# Designing a nanobody against a predicted Legionella transcriptional regulator

The target is a predicted transcriptional regulator from Legionella, possibly just one domain of it: MITNESKEALAYLESLIGKKPTLGDHLLAIRQGEEMTQAAFAKQLGVSRHYLCDIEHNRRYVSPKAAAEFADKLGYSSKQFVRLCLQDMLNREGLDLLVDIQSAA

The starting binder is a nanobody (VHH) of 115 residues: EVQLVESGGGLVQTGDSLRLSCAASGSDEIFLAMAWFRQAPGKQRELVARVGFLGRTTYADFAKVRFTISRDTAKQTVYLQMSSLRPEDTAVYYCAVKQLLGDYWGQGTQVTVSS

Modelled complex:
Amino acid sequence: MITNESKEALAYLESLIGKKPTLGDHLLAIRQGEEMTQAAFAKQLGVSRHYLCDIEHNRRYVSPKAAAEFADKLGYSSKQFVRLCLQDMLNREGLDLLVDIQSAA
Amino acid sequence: EVQLVESGGGLVQTGDSLRLSCAASGSDEIFLAMAWFRQAPGKQRELVARVGFLGRTTYADFAKVRFTISRDTAKQTVYLQMSSLRPEDTAVYYCAVKQLLGDYWGQGTQVTVSS
């Protein structure tokens, strides 16, 4: 069942076409695609619901360390989340650069 | 640029099993979901199964009992295990992946089930 919050989130995500998405945009998309509430997803990430809300609305930056911790808690590649985090930082500075990350030995 | 390589299709008999595979490459972005669709001649493309970022699955009614979707996140590969195949399962099966800003589709693999 689609809630009003879910409809608004989906519309926001669609509005990103042609833009440079943030790490928060990716977390929102994951949460919406898994049909989870902010509270449930925040608990899985080990943060408060308010903290996740700030991240999803791009009011709070995520450090590379925090991004790696989120990836671990979601069972996903830390490399990919850290890459997204660093790419977000470069994008916000207006630097037209692409981040590529390699695991250390 | 996401590239999707599908395999496992072919000609089989009623009652047989097939396992479809689709490997995704060419992007470091997150795949929010991976899915199989199918299109029979003269029909619209329809969802068969979808698996989300955390492994949540969704199946079409015709697929719930006989088909199993799974993904291997390390290989960025999605599988469709099809069992008890019937002639009406004959279709081109398409792999699809969803990223934040767009969907990508494979070229399709033919599955033909003879009576």
């Amino acid at each position: 069942m689609i809630t009003n919050e879910s409809k608004e989130a989906l519309a926001y995500l669609e509005s990103l076409i042609g833009k440079k998405p943030t790490l928060g945009d990716h977390l929102l998309a994951i949460r919406q695609g898994e049909e989870m509430t902010q509270a449930a997803f925040a608990k899985q990430l080990g943060v408060s619901r308010h903290y996740l809300c700030d991240i999803e609305h791009n009011r709070r930056y995520v450090s590379p360390k925090a991004a790696a911790e989120f990836a671990d808690k979601l069972g996903y590649s830390s490399k990919q989340f850290v890459r997204l985090c660093l790419q977000d930082m470069l994008n916000r500075e207006g630097l037209d650069l692409l981040v590529d990350i390699q695991s250390a030995a | 640029e996401v590239q999707l390589v599908e395999s496992g299709g072919g000609l089989v008999q009623t009652g047989d099993s097939l396992r479809l595979s689709c490997a995704a490459s060419g992007s470091d972005e997150i795949f929010l979901a991976m899915a199989w669709f199918r299109q029979a001649p003269g029909k619209q493309r329809e969802l068969v199964a979808r698996v989300g970022f955390l492994g949540r699955t969704t199946y079409a009614d015709f697929a719930k009992v006989r088909f199993t979707i799974s993904r291997d996140t390390a290989k960025q590969t999605v599988y469709l295990q099809m069992s008890s195949l019937r002639p009406e399962d004959t279709a081109v099966y398409y792999c699809a992946v969803k990223q934040l800003l767009g969907d990508y589709w494979g070229q399709g693999t033919q599955v033909t089930v003879s009576s």

Numbering runs sequentially along each chain and follows no antibody scheme. Nothing here is measured in a laboratory: both the structures and the effects of substitutions are computed.

The site is largely helical. Target residues I30, L74, Y76 and F81 form a hydrophobic patch, with H26, Q80 and R83 nearby, which the binder meets with CDR1 and part of CDR2. CDR2 also lies along the target's acidic E34 and E35, while CDR3 rests on target L16, P21, D25 and H26. Each round alters the template, meaning the best design so far, and is judged against it.

## Round 1: positions 28, 50 and 55

The binder receives D to N at position 28, R to S at position 50 and G to V at position 55. Together they are predicted to diminish binding sharply.

In the template, D28 in CDR1 lies against target R83 and hydrogen-bonds through its backbone to target Q80. The CDR2 residues R50 and G55 only graze target G33 and E34, respectively. The variant cannot be placed reliably on the target, so there are no new contacts to read, and no single substitution can be blamed. The template stays.

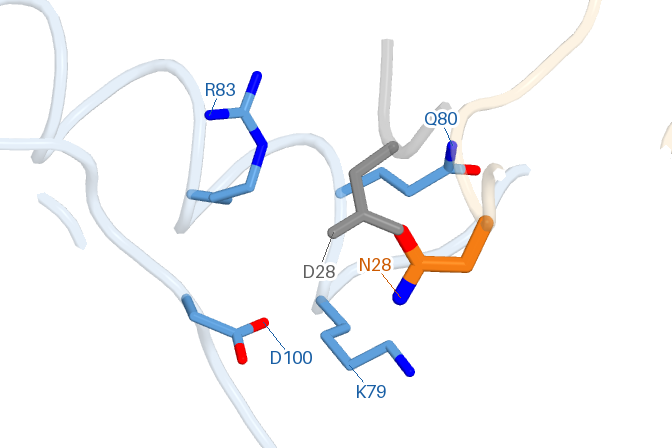
D to N at position 28, laid onto the template's pose near target K79, Q80, R83 and D100, with the old side chain gray, the new one orange and target residues blue. Only one of the repeated predictions is pictured each time, with dashes for its possible hydrogen bonds; the description keeps to bonds found in a majority of the models.

## Round 2: position 28

D to P at position 28 is predicted to leave binding about the same.

Proline still rests on target R83 and keeps a backbone hydrogen bond to Q80, adding one to R83. It also removes a negative charge close to the target's D100. Elsewhere, binder R56 stops packing against target E35. In this template, main-chain bonding and packing seem able to do the job without the acid. The substitution is not kept.

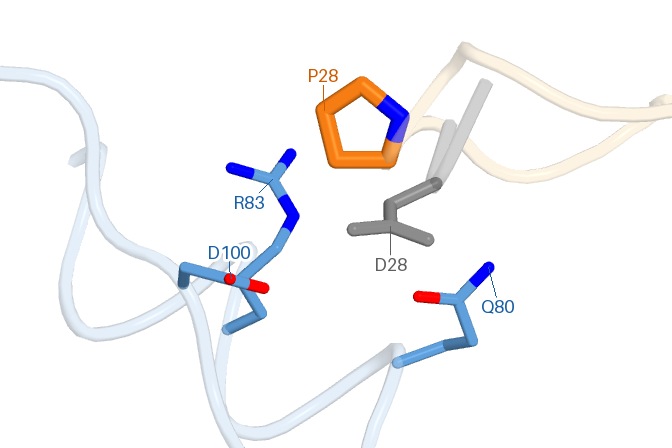
D to P at position 28, beside target Q80, R83 and D100.

## Round 3: position 53

With F to V at position 53, affinity is expected to fall.

The ring of F53 in CDR2 spans target I30, L74, Y76 and F81. Valine keeps the backbone hydrogen bond to target E34 and still touches I30 and Y76, but no longer reaches L74 or F81. Binder Q76 also loses its hydrogen bond to target Y76. A small branched side chain probably leaves this patch underfilled, and F53 remains.

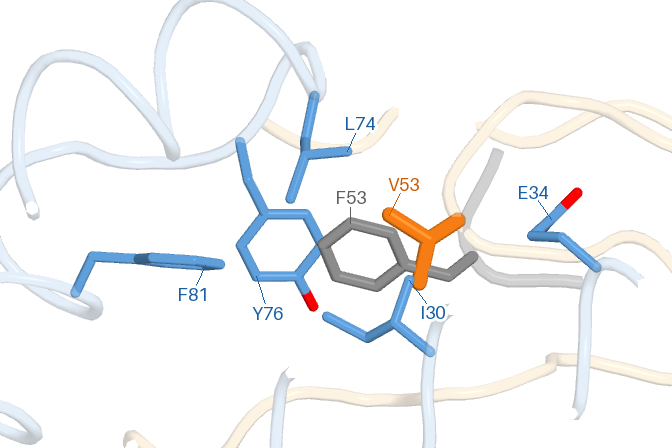
F to V at position 53, among target I30, E34, L74, Y76 and F81.

## Round 4: position 100

Changing L to H at position 100 is predicted to weaken binding greatly.

L100 in CDR3 packs against target P21, D25 and H26. With histidine, no dependable pose emerges. One plausible reading is that a flat, polar ring fits poorly where an aliphatic side chain sat, though no new contacts are available to confirm it. The template is unchanged.

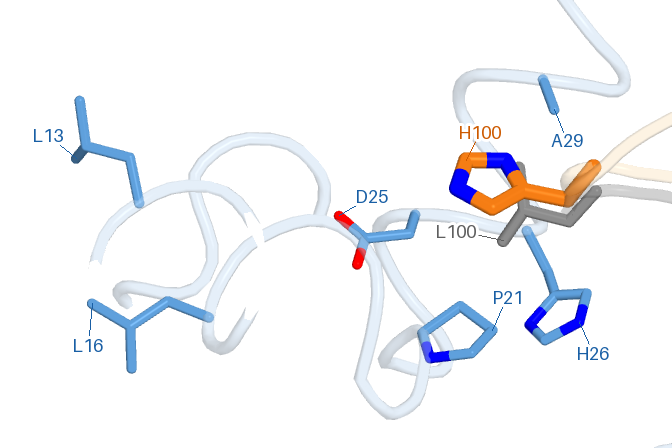
L to H at position 100, with target L13, L16, P21, D25, H26 and A29.

## Round 5: positions 30, 31 and 54

This round combines I to L at position 30, F to M at position 31 and L to D at position 54. The set is expected to reduce affinity severely.

In the template's CDR1, I30 sits against target H26, Y76, F81 and L84, while F31 merely brushes Y76. L54 in CDR2 packs on target E34 and L74. The variant's placement is too uncertain to interpret. Aspartate beside E34 could bring charge repulsion, but this round cannot separate that from the other substitutions. None is retained.

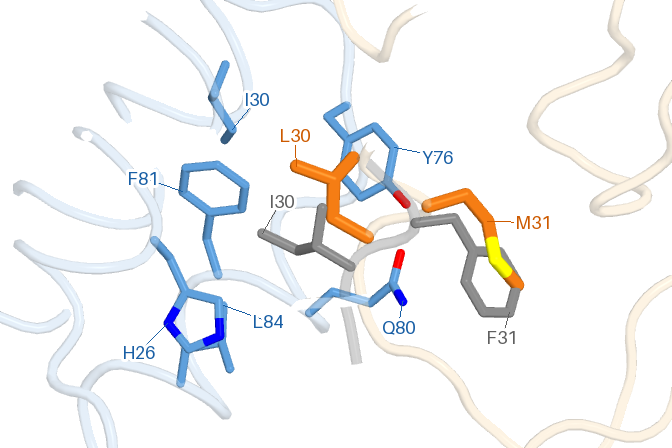
I to L at position 30 and F to M at position 31, laid onto the template's pose near target H26, I30, Y76, Q80, F81 and L84.

## Round 6: position 101

L to V at position 101 makes little difference to predicted binding.

The shorter CDR3 side chain keeps target P21 but lets go of L16. In CDR1, binder D28 gains a salt bridge to target K79, while D28 and E29 lose their backbone hydrogen bonds to target Q80. Either the L16 contact matters little or these shifts offset one another. The template keeps leucine.

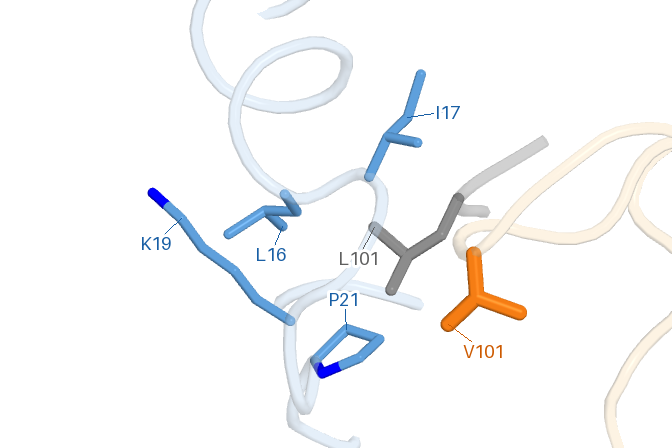
L to V at position 101, near target L16, I17, K19 and P21.

## Round 7: position 30

On its own, I to L at position 30 is predicted to boost binding.

Leucine retains isoleucine's contacts with target H26, F81 and L84, and trades Y76 for Q80. Binder Q76 loses its hydrogen bond to target Y76. The two side chains are the same size, so shape is the likely explanation: leucine branches farther from the backbone and may settle more comfortably between the helices. This also points to the other substitutions, or the combination, as the trouble in round 5. The L30 variant becomes the template.

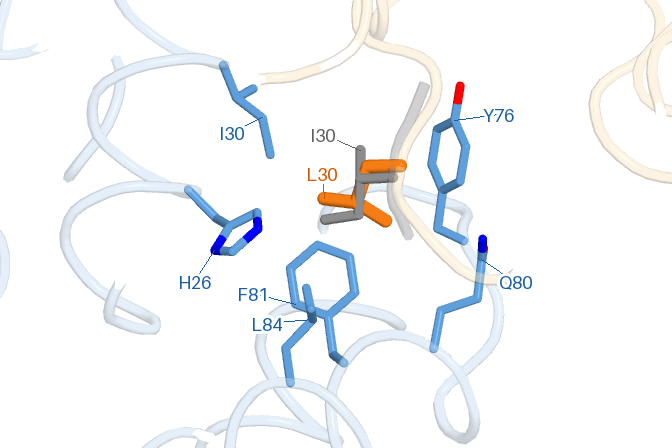
I to L at position 30, among target H26, I30, Y76, Q80, F81 and L84.

## Round 8: position 53

F to L at position 53 is expected to reduce affinity.

Like valine, leucine touches target I30 and Y76 but misses L74 and F81. The backbone hydrogen bond to target E34 survives, while one to Y76 disappears. Binder L30 picks up contacts with target I30 and Y76, apparently without making up the loss. Hydrophobicity alone seems insufficient at position 53, and phenylalanine stays.

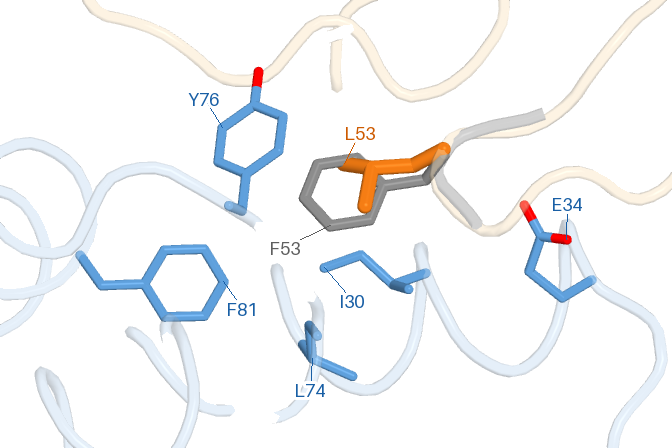
F to L at position 53, with target I30, E34, L74, Y76 and F81.

## Round 9: position 52

Substituting G to K at position 52 is predicted to strengthen binding.

Glycine in CDR2 scarcely meets target E34. Lysine packs along E34 and donates a hydrogen bond to the backbone of target G33, so its flexible chain and terminal amine both appear useful. No salt bridge is seen, despite the acidic neighborhood. Elsewhere, binder L30 regains target Y76, binder F31 makes a backbone hydrogen bond to it, and binder R56 loses its packing on E34. K52 joins the template.

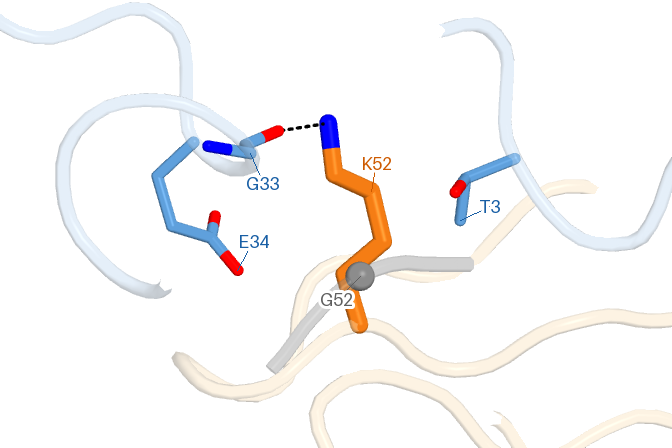
G to K at position 52, beside target T3, G33 and E34.

## Round 10: position 100

After L to I at position 100, expected affinity is essentially unchanged.

In the current template, leucine touches target L13, L16, P21 and H26. Isoleucine gives up L16 and adds D25 and A29, and binder L32 also meets A29. Binder F37 and R50 lose contacts with target I2. Set beside the histidine result, this suggests that the position wants an aliphatic side chain but is relaxed about its branching. The template stays as it is.

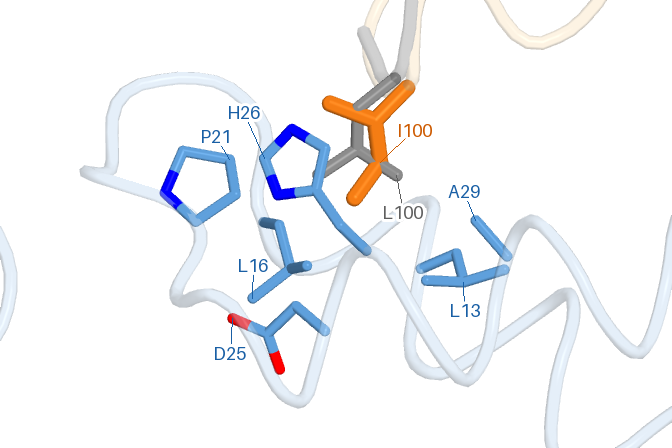
L to I at position 100, among target L13, L16, P21, D25, H26 and A29.

## Round 11: positions 31, 33 and 100

The substitutions are F to Y at position 31, A to S at position 33 and L to I at position 100. Jointly they are expected to enhance affinity.

Y31 makes the same backbone hydrogen bond to target Y76 as phenylalanine did. A33 only skims target I2 and T3, and S33 has no lasting contact. I100 leaves target L13 and L16 for D25 and A29, keeping P21 and H26. Farther off, binder D28 gains a backbone hydrogen bond to target R83, framework R71 packs on target Y76, and the contacts with target I2 disappear.

Isoleucine alone was neutral, so the CDR1 substitutions or the combination probably matter, but their own contacts do not show how. All three enter the template.

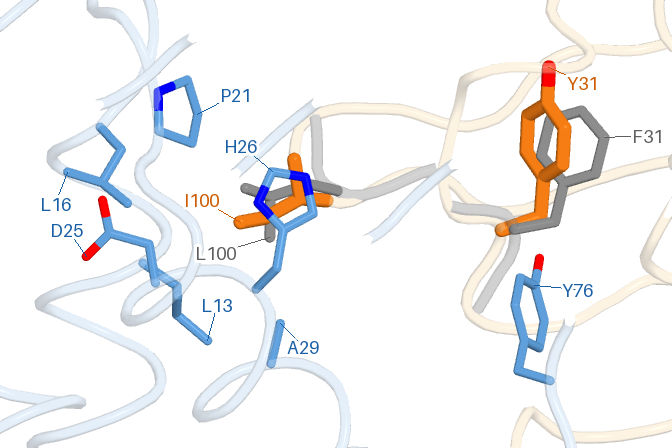
L to I at position 100 and F to Y at position 31, with target L13, L16, P21, D25, H26, A29 and Y76.

## Round 12: position 28

D to I at position 28 is predicted to diminish binding.

In this template, D28 forms a salt bridge with target R83. Isoleucine keeps the packing and backbone hydrogen bond there and reaches target Q87, but cannot pair with the charge. Binder L30 and T73 also lose contacts with target Q80, and binder R71 leaves Y76. The lost salt bridge may explain the contrast with proline, which was tried in a template that lacked it. D28 is retained.

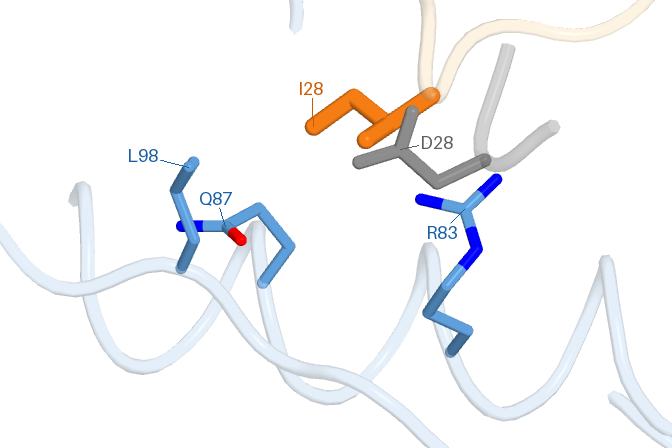
D to I at position 28, with the old binder laid onto the new pose near target R83, Q87 and L98.

## Round 13: positions 27, 53 and 54

Here the binder takes S to T at position 27, F to Y at position 53 and L to A at position 54. Predicted binding weakens dramatically.

T27 in CDR1 loses serine's backbone hydrogen bond to target Q80. Y53 touches only target Y76, abandoning I30, L74 and F81, and A54 keeps its packing on E34 but not L74. Both CDR2 residues lose their backbone hydrogen bonds to E34. Much of the hold on the hydrophobic patch is gone, though the damage cannot be assigned to one substitution. The template stands.

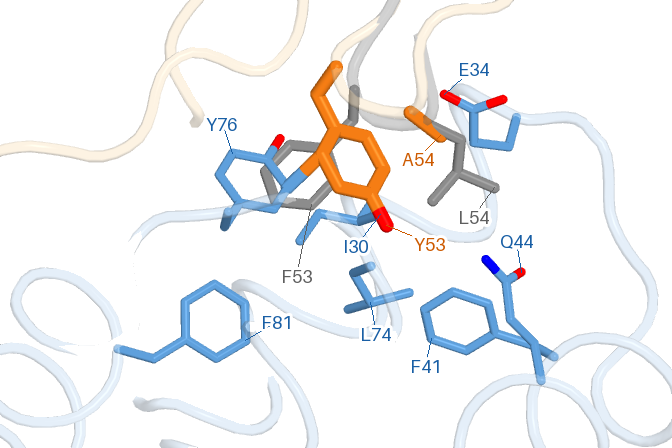
F to Y at position 53 and L to A at position 54, near target I30, E34, F41, Q44, L74, Y76 and F81.

## Round 14: position 29

E to R at position 29 is expected to lower affinity.

E29 in CDR1, salt-bridged to target R83 in the starting design, now makes only glancing contact. Arginine packs on target Q80 and R83 and forms a salt bridge with target D100, but it also brings positive charge close to R83. Binder D28 loses its backbone hydrogen bond to R83, and binder L30 and T73 lose contacts with Q80. Repulsion and a disturbed loop probably outweigh the new pairing, so E29 stays.

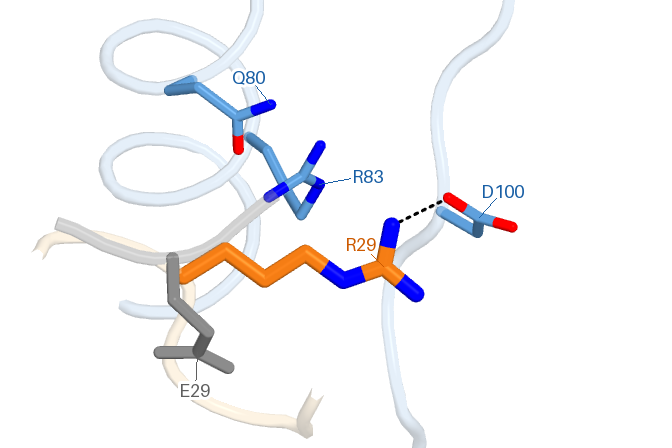
E to R at position 29, beside target Q80, R83 and D100.

## Round 15: position 54

L to R at position 54 is predicted to weaken binding by a wide margin.

Arginine keeps leucine's contacts with target E34 and L74, and adds packing on M36, a salt bridge to E34 and a hydrogen bond to Q44. Meanwhile, binder K52 comes off target E34, R71 off Y76, and T73 loses its bond to Q80. The local contacts do not explain so large a drop, although the long side chain may displace its neighbors. The template keeps L54.

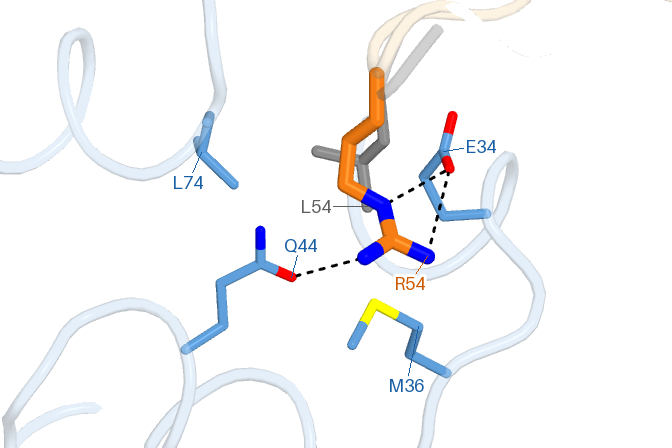
L to R at position 54, among target E34, M36, Q44 and L74.

## Round 16: position 52

Exchanging K to R at position 52 is predicted to diminish binding.

Arginine preserves the hydrogen bond to target G33 and gains a salt bridge with E35, but no longer packs on E34. Framework T73 loses its hydrogen bonds to target S77 and Q80. Since both side chains are positive, lysine's advantage probably comes from its slimmer fit along E34. K52 remains.

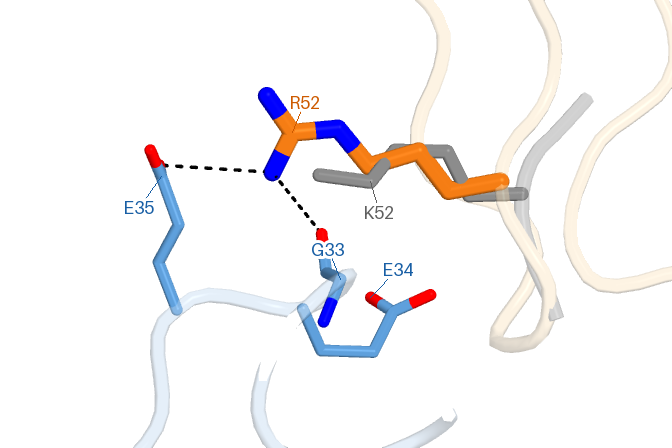
K to R at position 52, next to target G33, E34 and E35.

## Round 17: position 53

F to V at position 53, now in the current template, is expected to reduce affinity.

Valine reaches target I30, L74 and Y76 this time, but still misses F81. Framework R71 and T73 also slip off Y76. Every aliphatic replacement tried here loses F81, which suggests that the ring's reach toward that residue matters. F53 is kept.

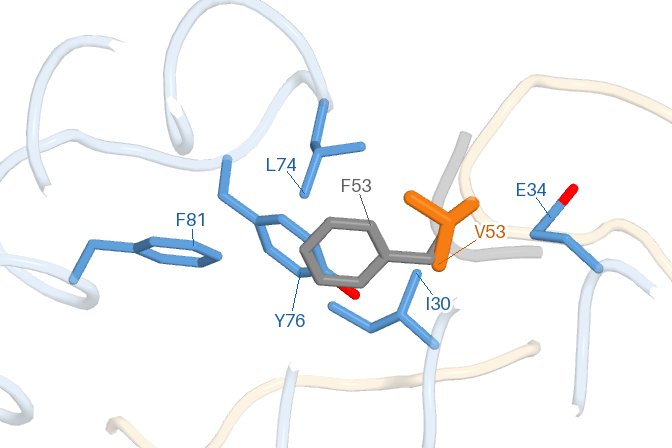
F to V at position 53, with target I30, E34, L74, Y76 and F81.

## Round 18: position 28

With D to S at position 28, binding is predicted to weaken.

Serine hydrogen-bonds to target R83 and packs against it, but the salt bridge is gone and the backbone bond moves to Q80. Binder Y31, R71 and T73 all lose contacts with target Y76, while binder E29 and K52 gain polar contacts. As with isoleucine, a neutral side chain seems a poor exchange for the charge pair in this template. D28 stays.

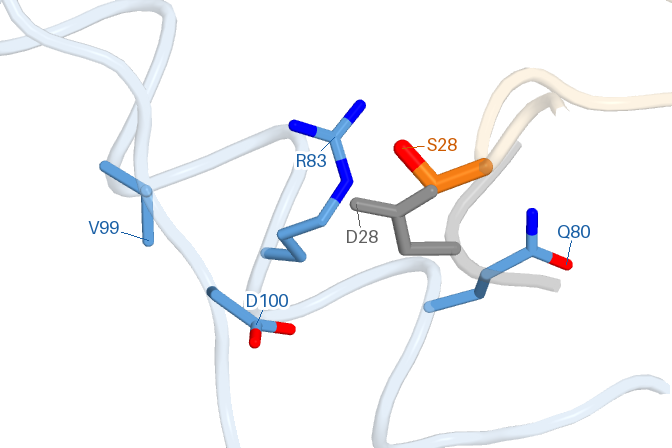
D to S at position 28, near target Q80, R83, V99 and D100.

## Round 19: position 30

L to A at position 30 is expected to reduce affinity drastically.

Leucine bridges target H26, Y76, Q80 and F81. Alanine touches only H26, where it adds a backbone hydrogen bond. Binder Y31 and T73 lose their backbone bonds to target Y76 and Q80, respectively. Removing this much hydrophobic bulk probably leaves a gap and loosens the surrounding contacts. The template is unchanged.

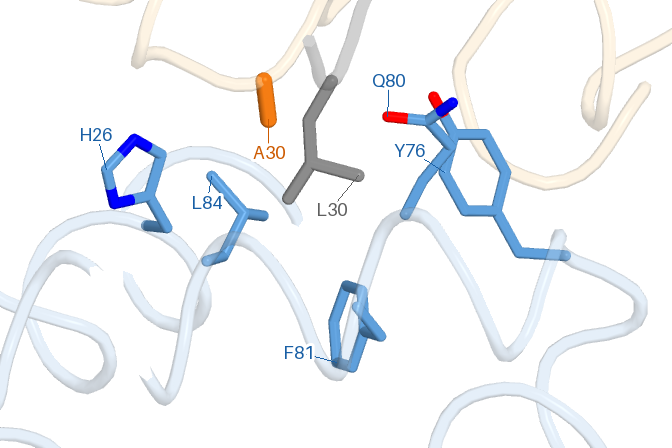
L to A at position 30, among target H26, Y76, Q80, F81 and L84.

## The resulting design

The best design overall is the template from round 11: EVQLVESGGGLVQTGDSLRLSCAASGSDELYLSMAWFRQAPGKQRELVARVKFLGRTTYADFAKVRFTISRDTAKQTVYLQMSSLRPEDTAVYYCAVKQILGDYWGQGTQVTVSS

It carries I to L at position 30, F to Y at position 31, A to S at position 33, G to K at position 52 and L to I at position 100. Its interface is modelled with confidence, and it is predicted to bind far more strongly than the starting design.

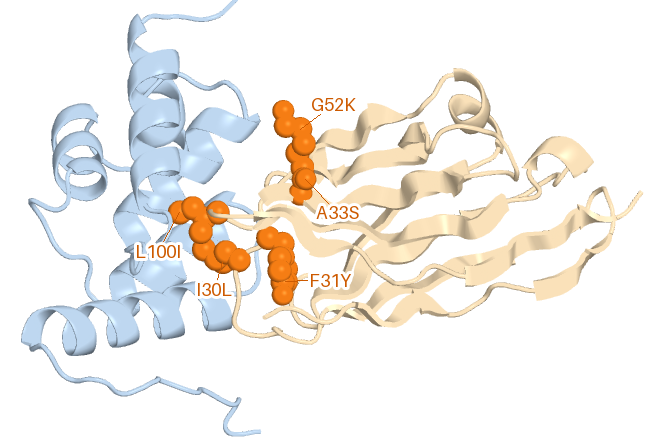
The whole final complex, with the target pale blue, the binder pale orange and the side chains that differ from the start as orange spheres.

## What this target wants from a binder

The predictions favor a hydrophobic center built from binder L30 and F53, both touching target Y76 and F81. Position 30 does best with leucine's size and shape, and position 53 with a phenylalanine ring that also covers target I30 and L74. Binder Y31 and framework R71, T73 and Q76 gather around target Y76, although no round isolates their contributions.

Along target E34, the predictions favor leucine at position 54 and lysine at position 52, which also bonds to the backbone of G33. Aspartate at binder position 28 is preferred where it pairs with target R83. In CDR3, position 100 accepts leucine or isoleucine against target P21 and H26, and position 101 tolerates leucine or valine.

The substitutions to avoid, by these predictions, are smaller side chains at positions 30 and 53, histidine at position 100, and arginine at positions 29, 52 and 54. Each of those arginines gains a salt bridge yet lowers predicted affinity, so a new charge pair is worth having only if the surrounding packing and hydrogen bonds survive.